# Fitting a minibinder to a BlaI/MecI/CopY family regulator

The surface covered by this binder is mostly helical, with an aromatic, water-shy stretch bordered by charged and polar residues from near the start of the chain. It belongs to a BlaI/MecI/CopY family transcriptional regulator from unclassified Lachnospiraceae, and the sequence used may be just one domain of that protein.

Target: MEHEKLFEGEYRFMQVIWENAPVNSGRLVELCDKAFGWKKSTTYTMIKKMTEKGYIENNNATISVLIGRDQAEKEATVDFVDKTFGGSFFDMFAAFYGGKKISEEEALELKKLIDEYKEK

Starting minibinder, 71 residues: SELEKKVEELKKELEERLSGEPELRKKFRKVVAKAKSPEQALNLLKVFKKGLETGHIWVAIDLAAKFVASQ

In silico complex, binder last:
Amino acid sequence: MEHEKLFEGEYRFMQVIWENAPVNSGRLVELCDKAFGWKKSTTYTMIKKMTEKGYIENNNATISVLIGRDQAEKEATVDFVDKTFGGSFFDMFAAFYGGKKISEEEALELKKLIDEYKEK
Amino acid sequence: SELEKKVEELKKELEERLSGEPELRKKFRKVVAKAKSPEQALNLLKVFKKGLETGHIWVAIDLAAKFVASQ
Repeated sequence: MEHEKLFEGEYRFMQVIWENAPVNSGRLVELCDKAFGWKKSTTYTMIKKMTEKGYIENNNATISVLIGRDQAEKEATVDFVDKTFGGSFFDMFAAFYGGKKISEEEALELKKLIDEYKEK
Repeated sequence: SELEKKVEELKKELEERLSGEPELRKKFRKVVAKAKSPEQALNLLKVFKKGLETGHIWVAIDLAAKFVASQ
């Protein structure tokens, strides 16, 4: 399913939805007021935005999830790596080592982490 | 040492930037505390600053959490 990536504010909104969906939009307004202090209009704007981005479906004021938490987190990770490390997970994890030569042991650990992200 | 001063300065900078997100700040602190050396701590903090610049600091912190858990 094609969709735009989540940014920090959008991710926080989706956390409320992932915890509560399927959920009535009026209840979602109440939850976002409690969680973030959002006005009703702000919450409806975000519902429209996340619907347009393909993360949720709004059917007769019932909000349901189209993109689950695990998929969204993986995609946000890919976006961060793309923007910061040119798409290279190796370069991203190597940055934790300071970009210096890494030992065979460190290289093996890095490969394990990369493989874990690639599995999902 | 000079390295340890850099670590503390950057750590404080990022903590202030996370003041509005207390749960994320707790995770940030836990992850940095698990660094095996001041050099590793500085490397983690540099990646977090990049995440802040791109609007993805929560992603950077999550990735670092997995990295320190694996070592």

The binder meets the target mainly through its third and fourth helices. In each round, a script makes substitutions in the best design so far, the incumbent, and the variant is compared with it. Every complex here is a computed model, and every binding outcome is a prediction rather than a measurement.

## Round 1: p.Gln40Tyr + p.Ala64Val

With p.Gln40Tyr + p.Ala64Val, the design is a much poorer predicted binder. In the incumbent, Gln40 only grazes the target's Phe96, while Ala64 rests against that ring. The variant has no reliable modelled pose. Both replacements are larger, so crowding around Phe96 is a plausible cause.

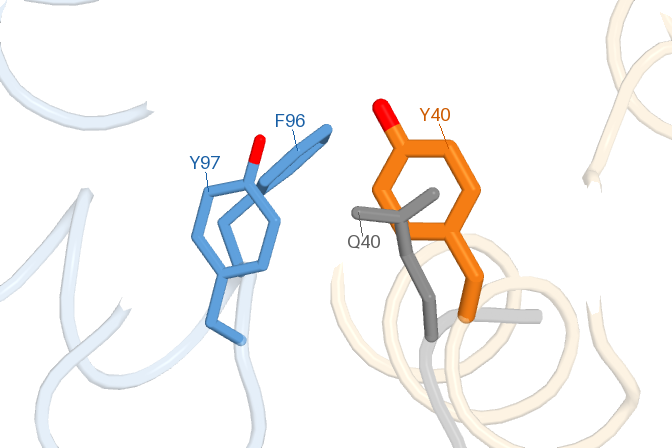
The p.Gln40Tyr substitution near Phe96 and Tyr97, with the old side chain gray, the new one orange and target residues blue. Each close-up shows one of several predicted models, with close polar atoms joined by dashes; a bond that most other predictions lack is treated as absent in the text.

## Round 2: p.Ile57Pro + p.Lys66Pro

The pair p.Ile57Pro + p.Lys66Pro is predicted to be very harmful. Ile57 originally brushes the target's Glu8, and Lys66 lies against and hydrogen-bonds to its Tyr117. The variant cannot be placed with confidence. Proline lacks a backbone amide hydrogen, so these substitutions may distort the binder's fourth helix.

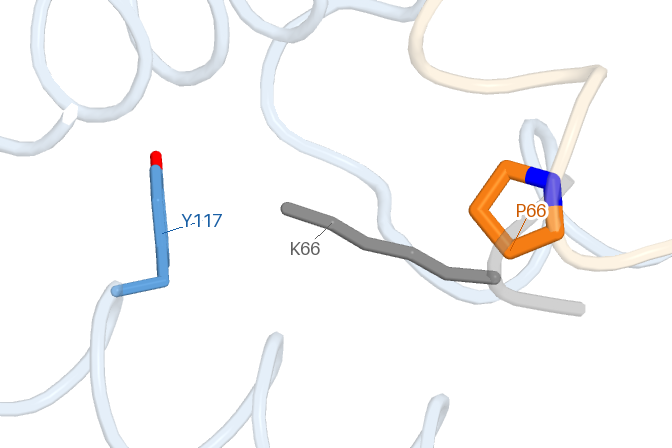
The p.Lys66Pro substitution beside target Tyr117.

## Round 3: p.Asn43Leu + p.Ala64Val

Combining p.Asn43Leu + p.Ala64Val gives a far poorer predicted binder, with no dependable pose. Asn43 in the third helix touches the target's Phe96 and hydrogen-bonds to its backbone, a bond that a leucine side chain cannot make. Val64 also appears in round 1, which makes it a suspect, though it is never tested alone.

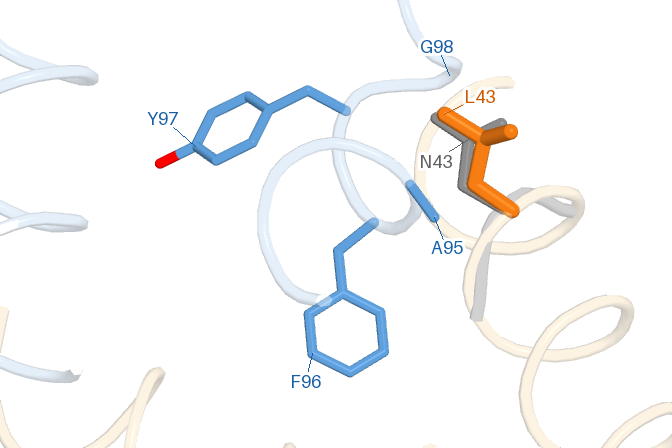
The p.Asn43Leu substitution, overlaid on the incumbent's pose, near target Phe96 and Gly98.

## Round 4: p.Gly51Ala + p.His56Asn

This time p.Gly51Ala + p.His56Asn is predicted to be harmful. Ala51 meets the target's Phe80 more fully than glycine does, while Asn56 keeps histidine's contact with that ring but loses its hydrogen bond to target Asp79.

Elsewhere, the binder's Val47 gains target Phe85, but Asn43 slips from target Phe96 to Gly98, losing its backbone bond, and Lys66 stops packing against target Tyr117. That wider shift may explain the cost.

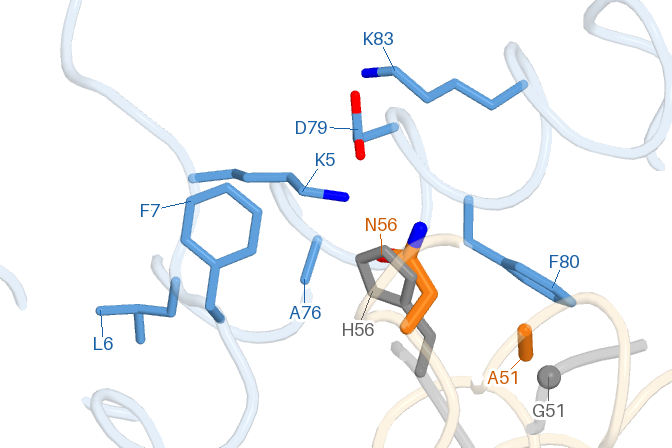
The p.Gly51Ala + p.His56Asn pair near target Asp79 and Phe80.

## Round 5: p.Asn43Tyr + p.Phe67Trp

The variant carrying p.Asn43Tyr + p.Phe67Trp is a much poorer predicted binder. The incumbent's Phe67 nestles among the target's Phe93, Phe96 and Tyr97, and Asn43 bonds to the Phe96 backbone. No convincing pose emerges for the variant, perhaps because the bulkier residues overfill this region.

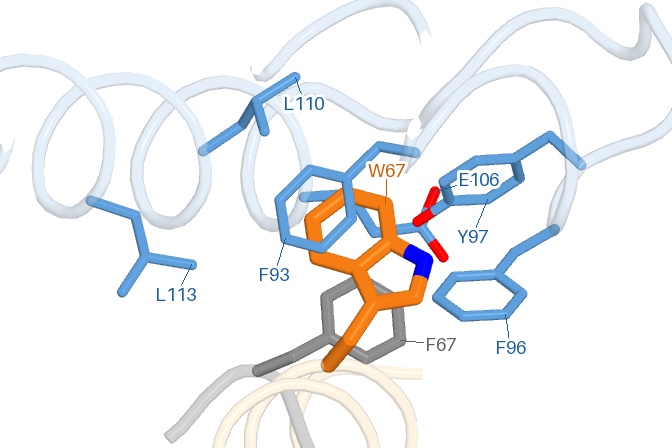
The p.Phe67Trp substitution among target Phe93, Phe96 and Tyr97.

## Round 6: p.Val47Asp + p.Leu63Tyr

Together, p.Val47Asp + p.Leu63Tyr are predicted to be severely harmful. Val47 normally covers the target's Phe80, Ala95 and Phe96, and Leu63 fits among its Thr77, Phe80, Met92 and Tyr117. The variant's placement is uncertain. Burying aspartate's charge is costly and tyrosine needs more room than leucine, so either could be responsible.

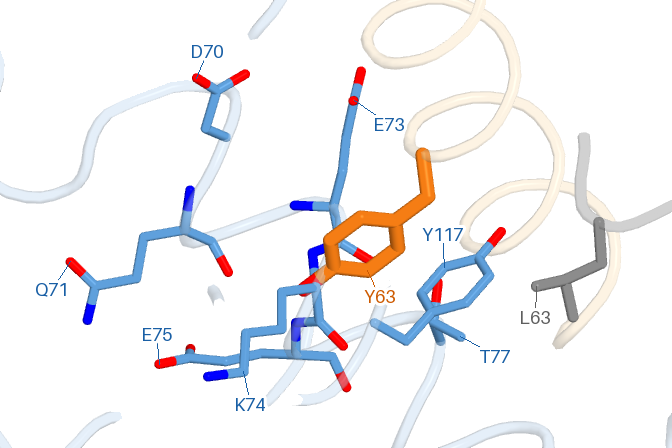
The p.Leu63Tyr substitution, overlaid on the incumbent's pose, near target Thr77 and Tyr117.

## Round 7: p.Lys50Leu + p.Phe67Met

A poorer predicted binder results from p.Lys50Leu + p.Phe67Met. Lys50 lies against the target's Thr84, whereas leucine only skims Phe80, Thr84 and Phe85. Met67 keeps phenylalanine's aromatic partners on the target, though a flexible chain may fill that space less well than a flat ring.

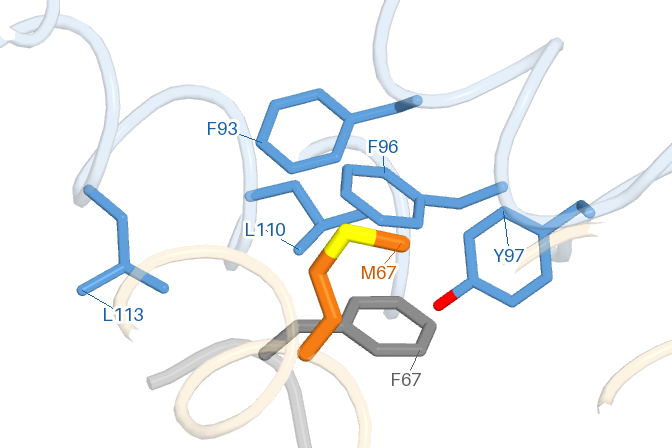
The p.Phe67Met substitution beside target Phe93, Phe96 and Tyr97.

## Round 8: p.Leu44Met + p.His56Tyr

The pair p.Leu44Met + p.His56Tyr is predicted to be helpful. Met44 takes over leucine's contact with the target's Phe96. Tyr56 preserves histidine's Asp79 hydrogen bond and Phe80 contact, and also packs against target Lys5, Ala76 and Asp79.

The binder's Glu21 now touches target Glu8, and its Lys50 reaches target Phe85. Broader coverage may explain the gain, though neither substitution is isolated. Both carry forward in the new incumbent.

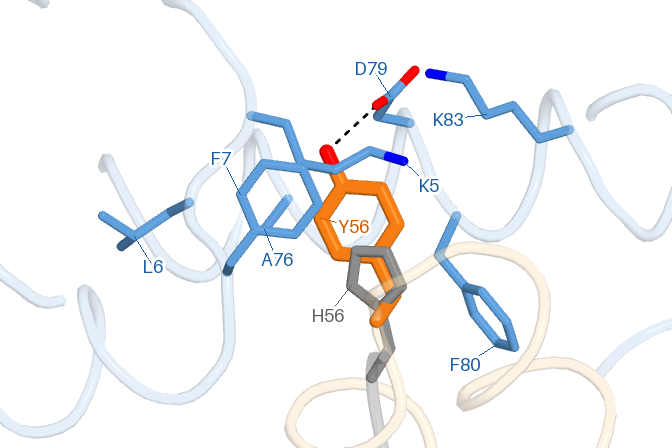
The p.His56Tyr substitution near target Lys5, Ala76, Asp79 and Phe80.

## Round 9: p.Thr54Phe + p.Ile57Arg

Adding p.Thr54Phe + p.Ile57Arg makes a far poorer predicted binder. Phe54 leans on the target's Lys83 and Thr84, giving up threonine's backbone hydrogen bond to Lys5. Arg57 keeps isoleucine's contact with target Glu8 and adds a salt bridge to it.

However, the binder's Glu21 and Trp58 both lose their packing on Glu8, and Lys50 leaves target Phe85. The new charge pair apparently cannot make up for the disturbed fit.

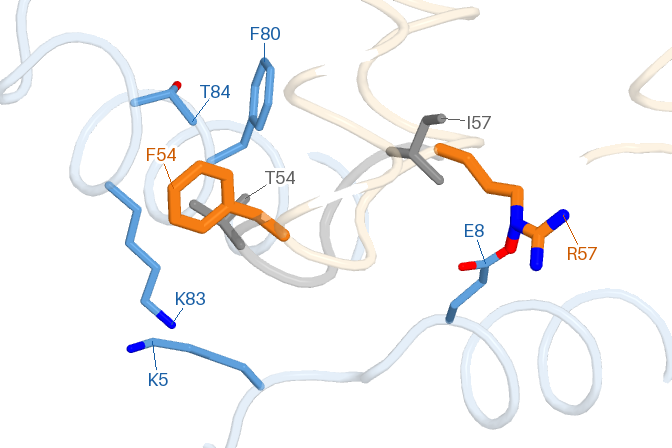
The p.Thr54Phe + p.Ile57Arg pair near target Lys5, Glu8, Lys83 and Thr84.

## Round 10: p.Glu21Lys + p.Gln40Leu

The combination p.Glu21Lys + p.Gln40Leu is predicted to be harmless, with no clear benefit. Reversing the charge at binder loop position 21 trades a salt bridge with the target's Arg12 for one with its Glu8. Leu40 settles against target Phe96, which glutamine merely brushes. With both charges nearby, the loop seems able to use either partner. The incumbent stays.

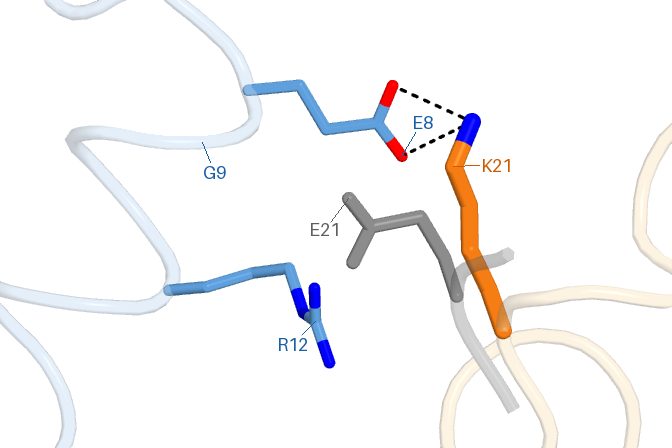
The p.Glu21Lys substitution beside target Glu8, Gly9 and Arg12.

## Round 11: p.Ala60Gly + p.Leu63Met

With p.Ala60Gly + p.Leu63Met, the design is a poorer predicted binder. Removing Ala60's methyl group leaves little contact with the target's Phe80. Met63 retains leucine's contacts with target Thr77, Met92 and Phe93 but loses Phe80 and Tyr117, and binder Lys50 lets go of target Phe85. Both substitutions uncover Phe80, a likely source of the loss.

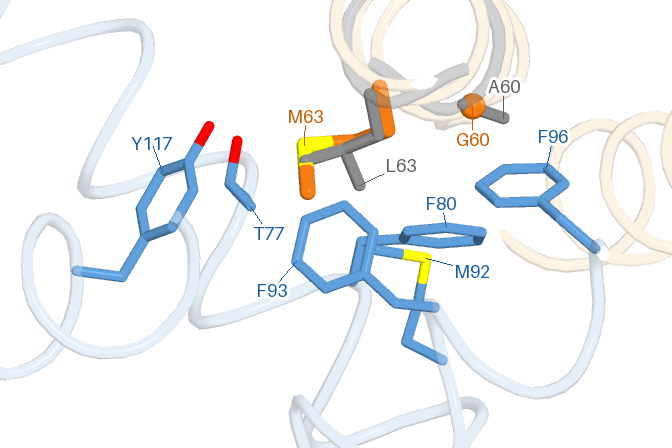
The p.Ala60Gly + p.Leu63Met pair near target Thr77, Phe80, Met92 and Tyr117.

## Round 12: p.Leu63Phe + p.Ser70Ala

Introducing p.Leu63Phe + p.Ser70Ala is predicted to be harmful. Phe63 keeps the target's Thr77 and Met92 but exchanges Phe80, Phe93 and Tyr117 for Phe96 and Leu113. Ala70 loses serine's touch on Leu113, and the contact with target Phe85 passes from binder Lys50 to Val47. Position 63 appears to need leucine's shape as well as its nonpolar character.

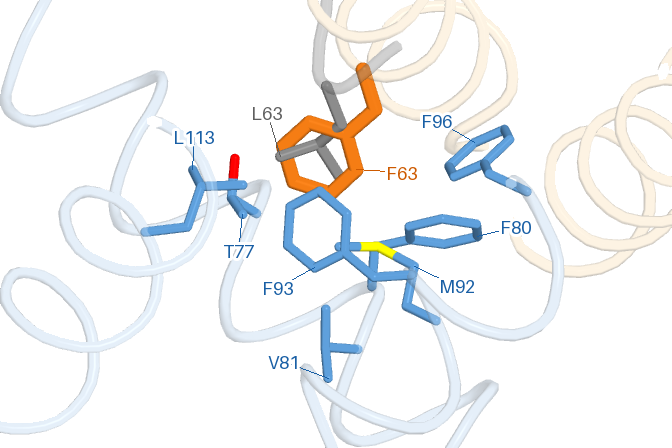
The p.Leu63Phe substitution among target Thr77, Met92, Phe96 and Leu113.

## Round 13: p.Tyr56Ala + p.Asp62Asn

The variant with p.Tyr56Ala + p.Asp62Asn is a better predicted binder. Ala56 gives up all of tyrosine's contacts, including the bond to the target's Asp79, but both it and binder Ile57 gain backbone hydrogen bonds to target Glu8. Asn62 hydrogen-bonds to target Tyr11, whereas aspartate has no consistent partner. Binder Val47 replaces Lys50 against target Phe85.

A smaller residue may let the start of the fourth helix settle closer, and removing a negative charge may help near Glu8. The two effects cannot be separated, and this variant becomes the incumbent.

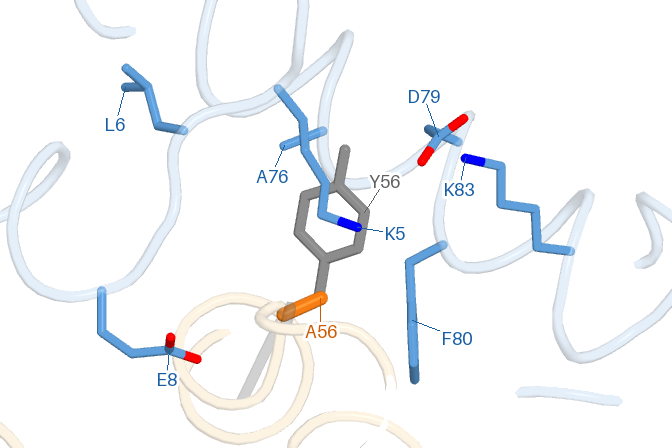
The p.Tyr56Ala substitution near target Lys5, Glu8, Asp79 and Phe80.

## Round 14: p.Glu21Asp + p.Ala60Lys

The pair p.Glu21Asp + p.Ala60Lys is predicted to be very harmful, and leaves no trustworthy pose. The incumbent's Glu21 forms a salt bridge with the target's Arg12 and bonds to its Gly9 backbone, and aspartate may fall short of both. The likelier problem is lysine, long and charged, where Ala60 sits against target Phe80.

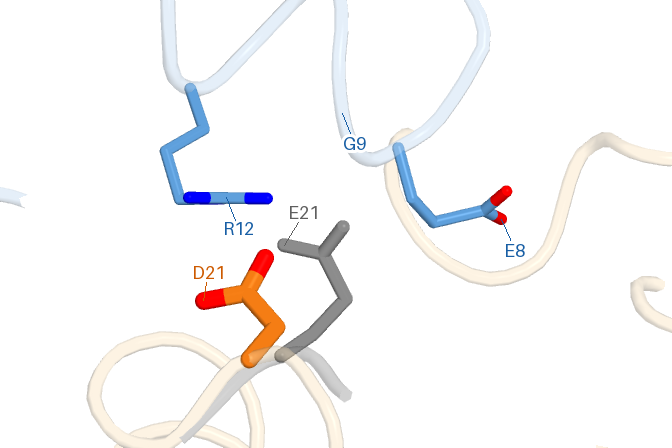
The p.Glu21Asp substitution, overlaid on the incumbent's pose, near target Glu8, Gly9 and Arg12.

## Round 15: p.Ala56Tyr + p.Trp58Ile

A much poorer predicted binder comes from p.Ala56Tyr + p.Trp58Ile. Tyr56 recovers the target's Ala76, Asp79 and Phe80, but the backbone bonds from binder positions 56 and 57 to target Glu8 disappear. Trp58 spans target Glu8, Tyr11, Glu73 and Ala76 and bonds to the Leu6 backbone, while isoleucine reaches only Tyr11.

Binder Glu21 also loses its bond to target Gly9, and Val47 leaves target Phe85. Since an earlier incumbent accommodates Tyr56, losing tryptophan is probably the larger cost.

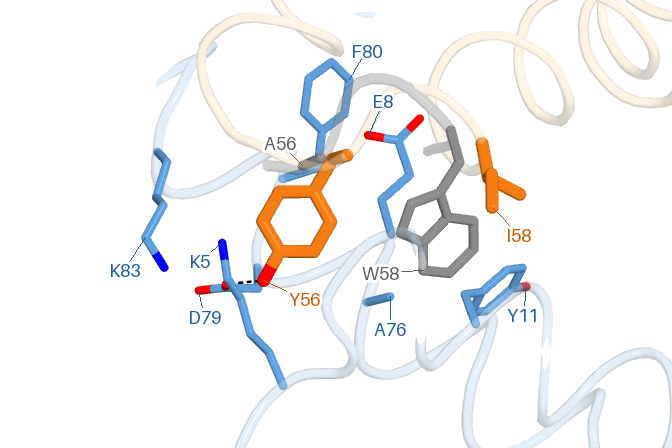
The p.Ala56Tyr + p.Trp58Ile pair near target Glu8, Tyr11, Ala76 and Asp79.

## Round 16: p.Val59Thr + p.Phe67Met

Here p.Val59Thr + p.Phe67Met is predicted to be harmful. Thr59 keeps valine's contacts with the target's Ala76, Thr77 and Phe80, but brings a hydroxyl into a largely nonpolar spot. Met67 holds the target's aromatic cluster yet misses Leu110, which Phe67 now reaches. Binder Asn43 loses its bond to target Phe96 and Leu63 leaves target Phe93, suggesting a looser fit.

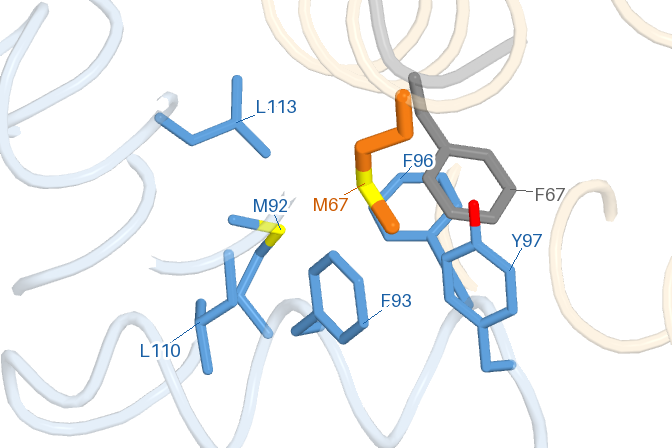
The p.Phe67Met substitution near target Phe93, Phe96, Tyr97 and Leu110.

## Round 17: p.Asn43Asp + p.Thr54Val

With p.Asn43Asp + p.Thr54Val, the design is a far poorer predicted binder. Asp43 still touches the target's Phe96, but its hydrogen bond moves to the Gly98 backbone, probably because aspartate cannot donate to a carbonyl as asparagine can. Val54 contacts target Phe80 and loses the backbone bond to Lys5. These small changes do not fully explain so large a drop.

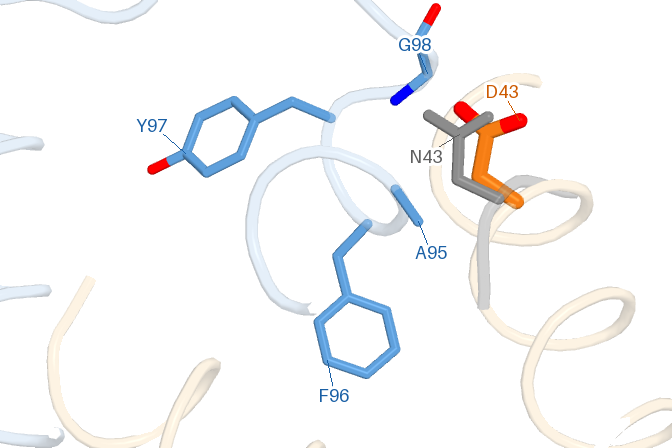
The p.Asn43Asp substitution beside target Phe96 and Gly98.

## Round 18: p.Glu21Met + p.Trp58Glu

The combination p.Glu21Met + p.Trp58Glu is predicted to be severely harmful. Met21 loses glutamate's bonds to the target's Arg12 and Gly9 and only grazes Glu8. Glu58 sheds all of tryptophan's contacts and puts a negative charge near that same acidic residue.

Binder Ala56 gains target Phe80, but it and Ile57 lose their bonds to Glu8, and Val47 leaves target Phe85. Lost packing and charge repulsion probably both contribute.

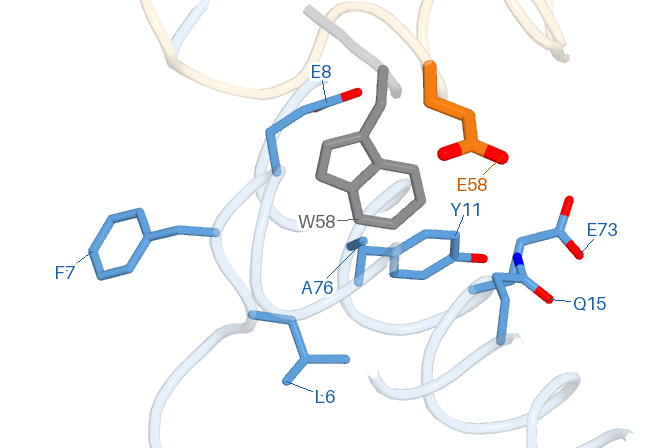
The p.Trp58Glu substitution near target Leu6, Glu8, Tyr11 and Glu73.

## What this target wants from a binder

The best design overall comes from round 13. It differs from the start by p.Leu44Met + p.His56Ala + p.Asp62Asn and is a much better predicted binder, with a confidently modelled interface.

Final sequence: SELEKKVEELKKELEERLSGEPELRKKFRKVVAKAKSPEQALNMLKVFKKGLETGAIWVAINLAAKFVASQ

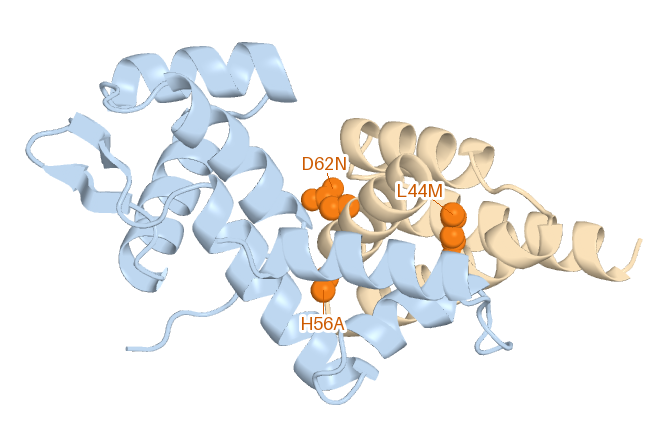
The final complex, with the target pale blue, the binder pale orange and side chains that differ from the start as orange spheres.

The predictions favor closely fitted nonpolar side chains over the target's Phe80, Phe93 and Phe96. On the binder, that means compact Val47 and Val59, small Ala60 and Ala64, leucine at 63 and phenylalanine at 67, with Met44 alongside. Trp58 supplies a broad ring between the target's Tyr11 and Ala76.

Around this core, the models favor well-placed hydrogen bonds from the binder: Asn43 to the target's Phe96 backbone, Thr54 through its backbone to Lys5, and Asn62 to Tyr11. Alanine at binder position 56 accompanies backbone bonds to target Glu8 and, paired with Asn62, outperforms the larger tyrosine. Loop position 21 appears to accept either glutamate or lysine.

Because the substitutions come in pairs, these individual preferences remain inferences. The predictions argue against prolines in the fourth helix, charge or extra bulk in the nonpolar core, and replacing Trp58, especially with an acidic residue beside the target's Glu8.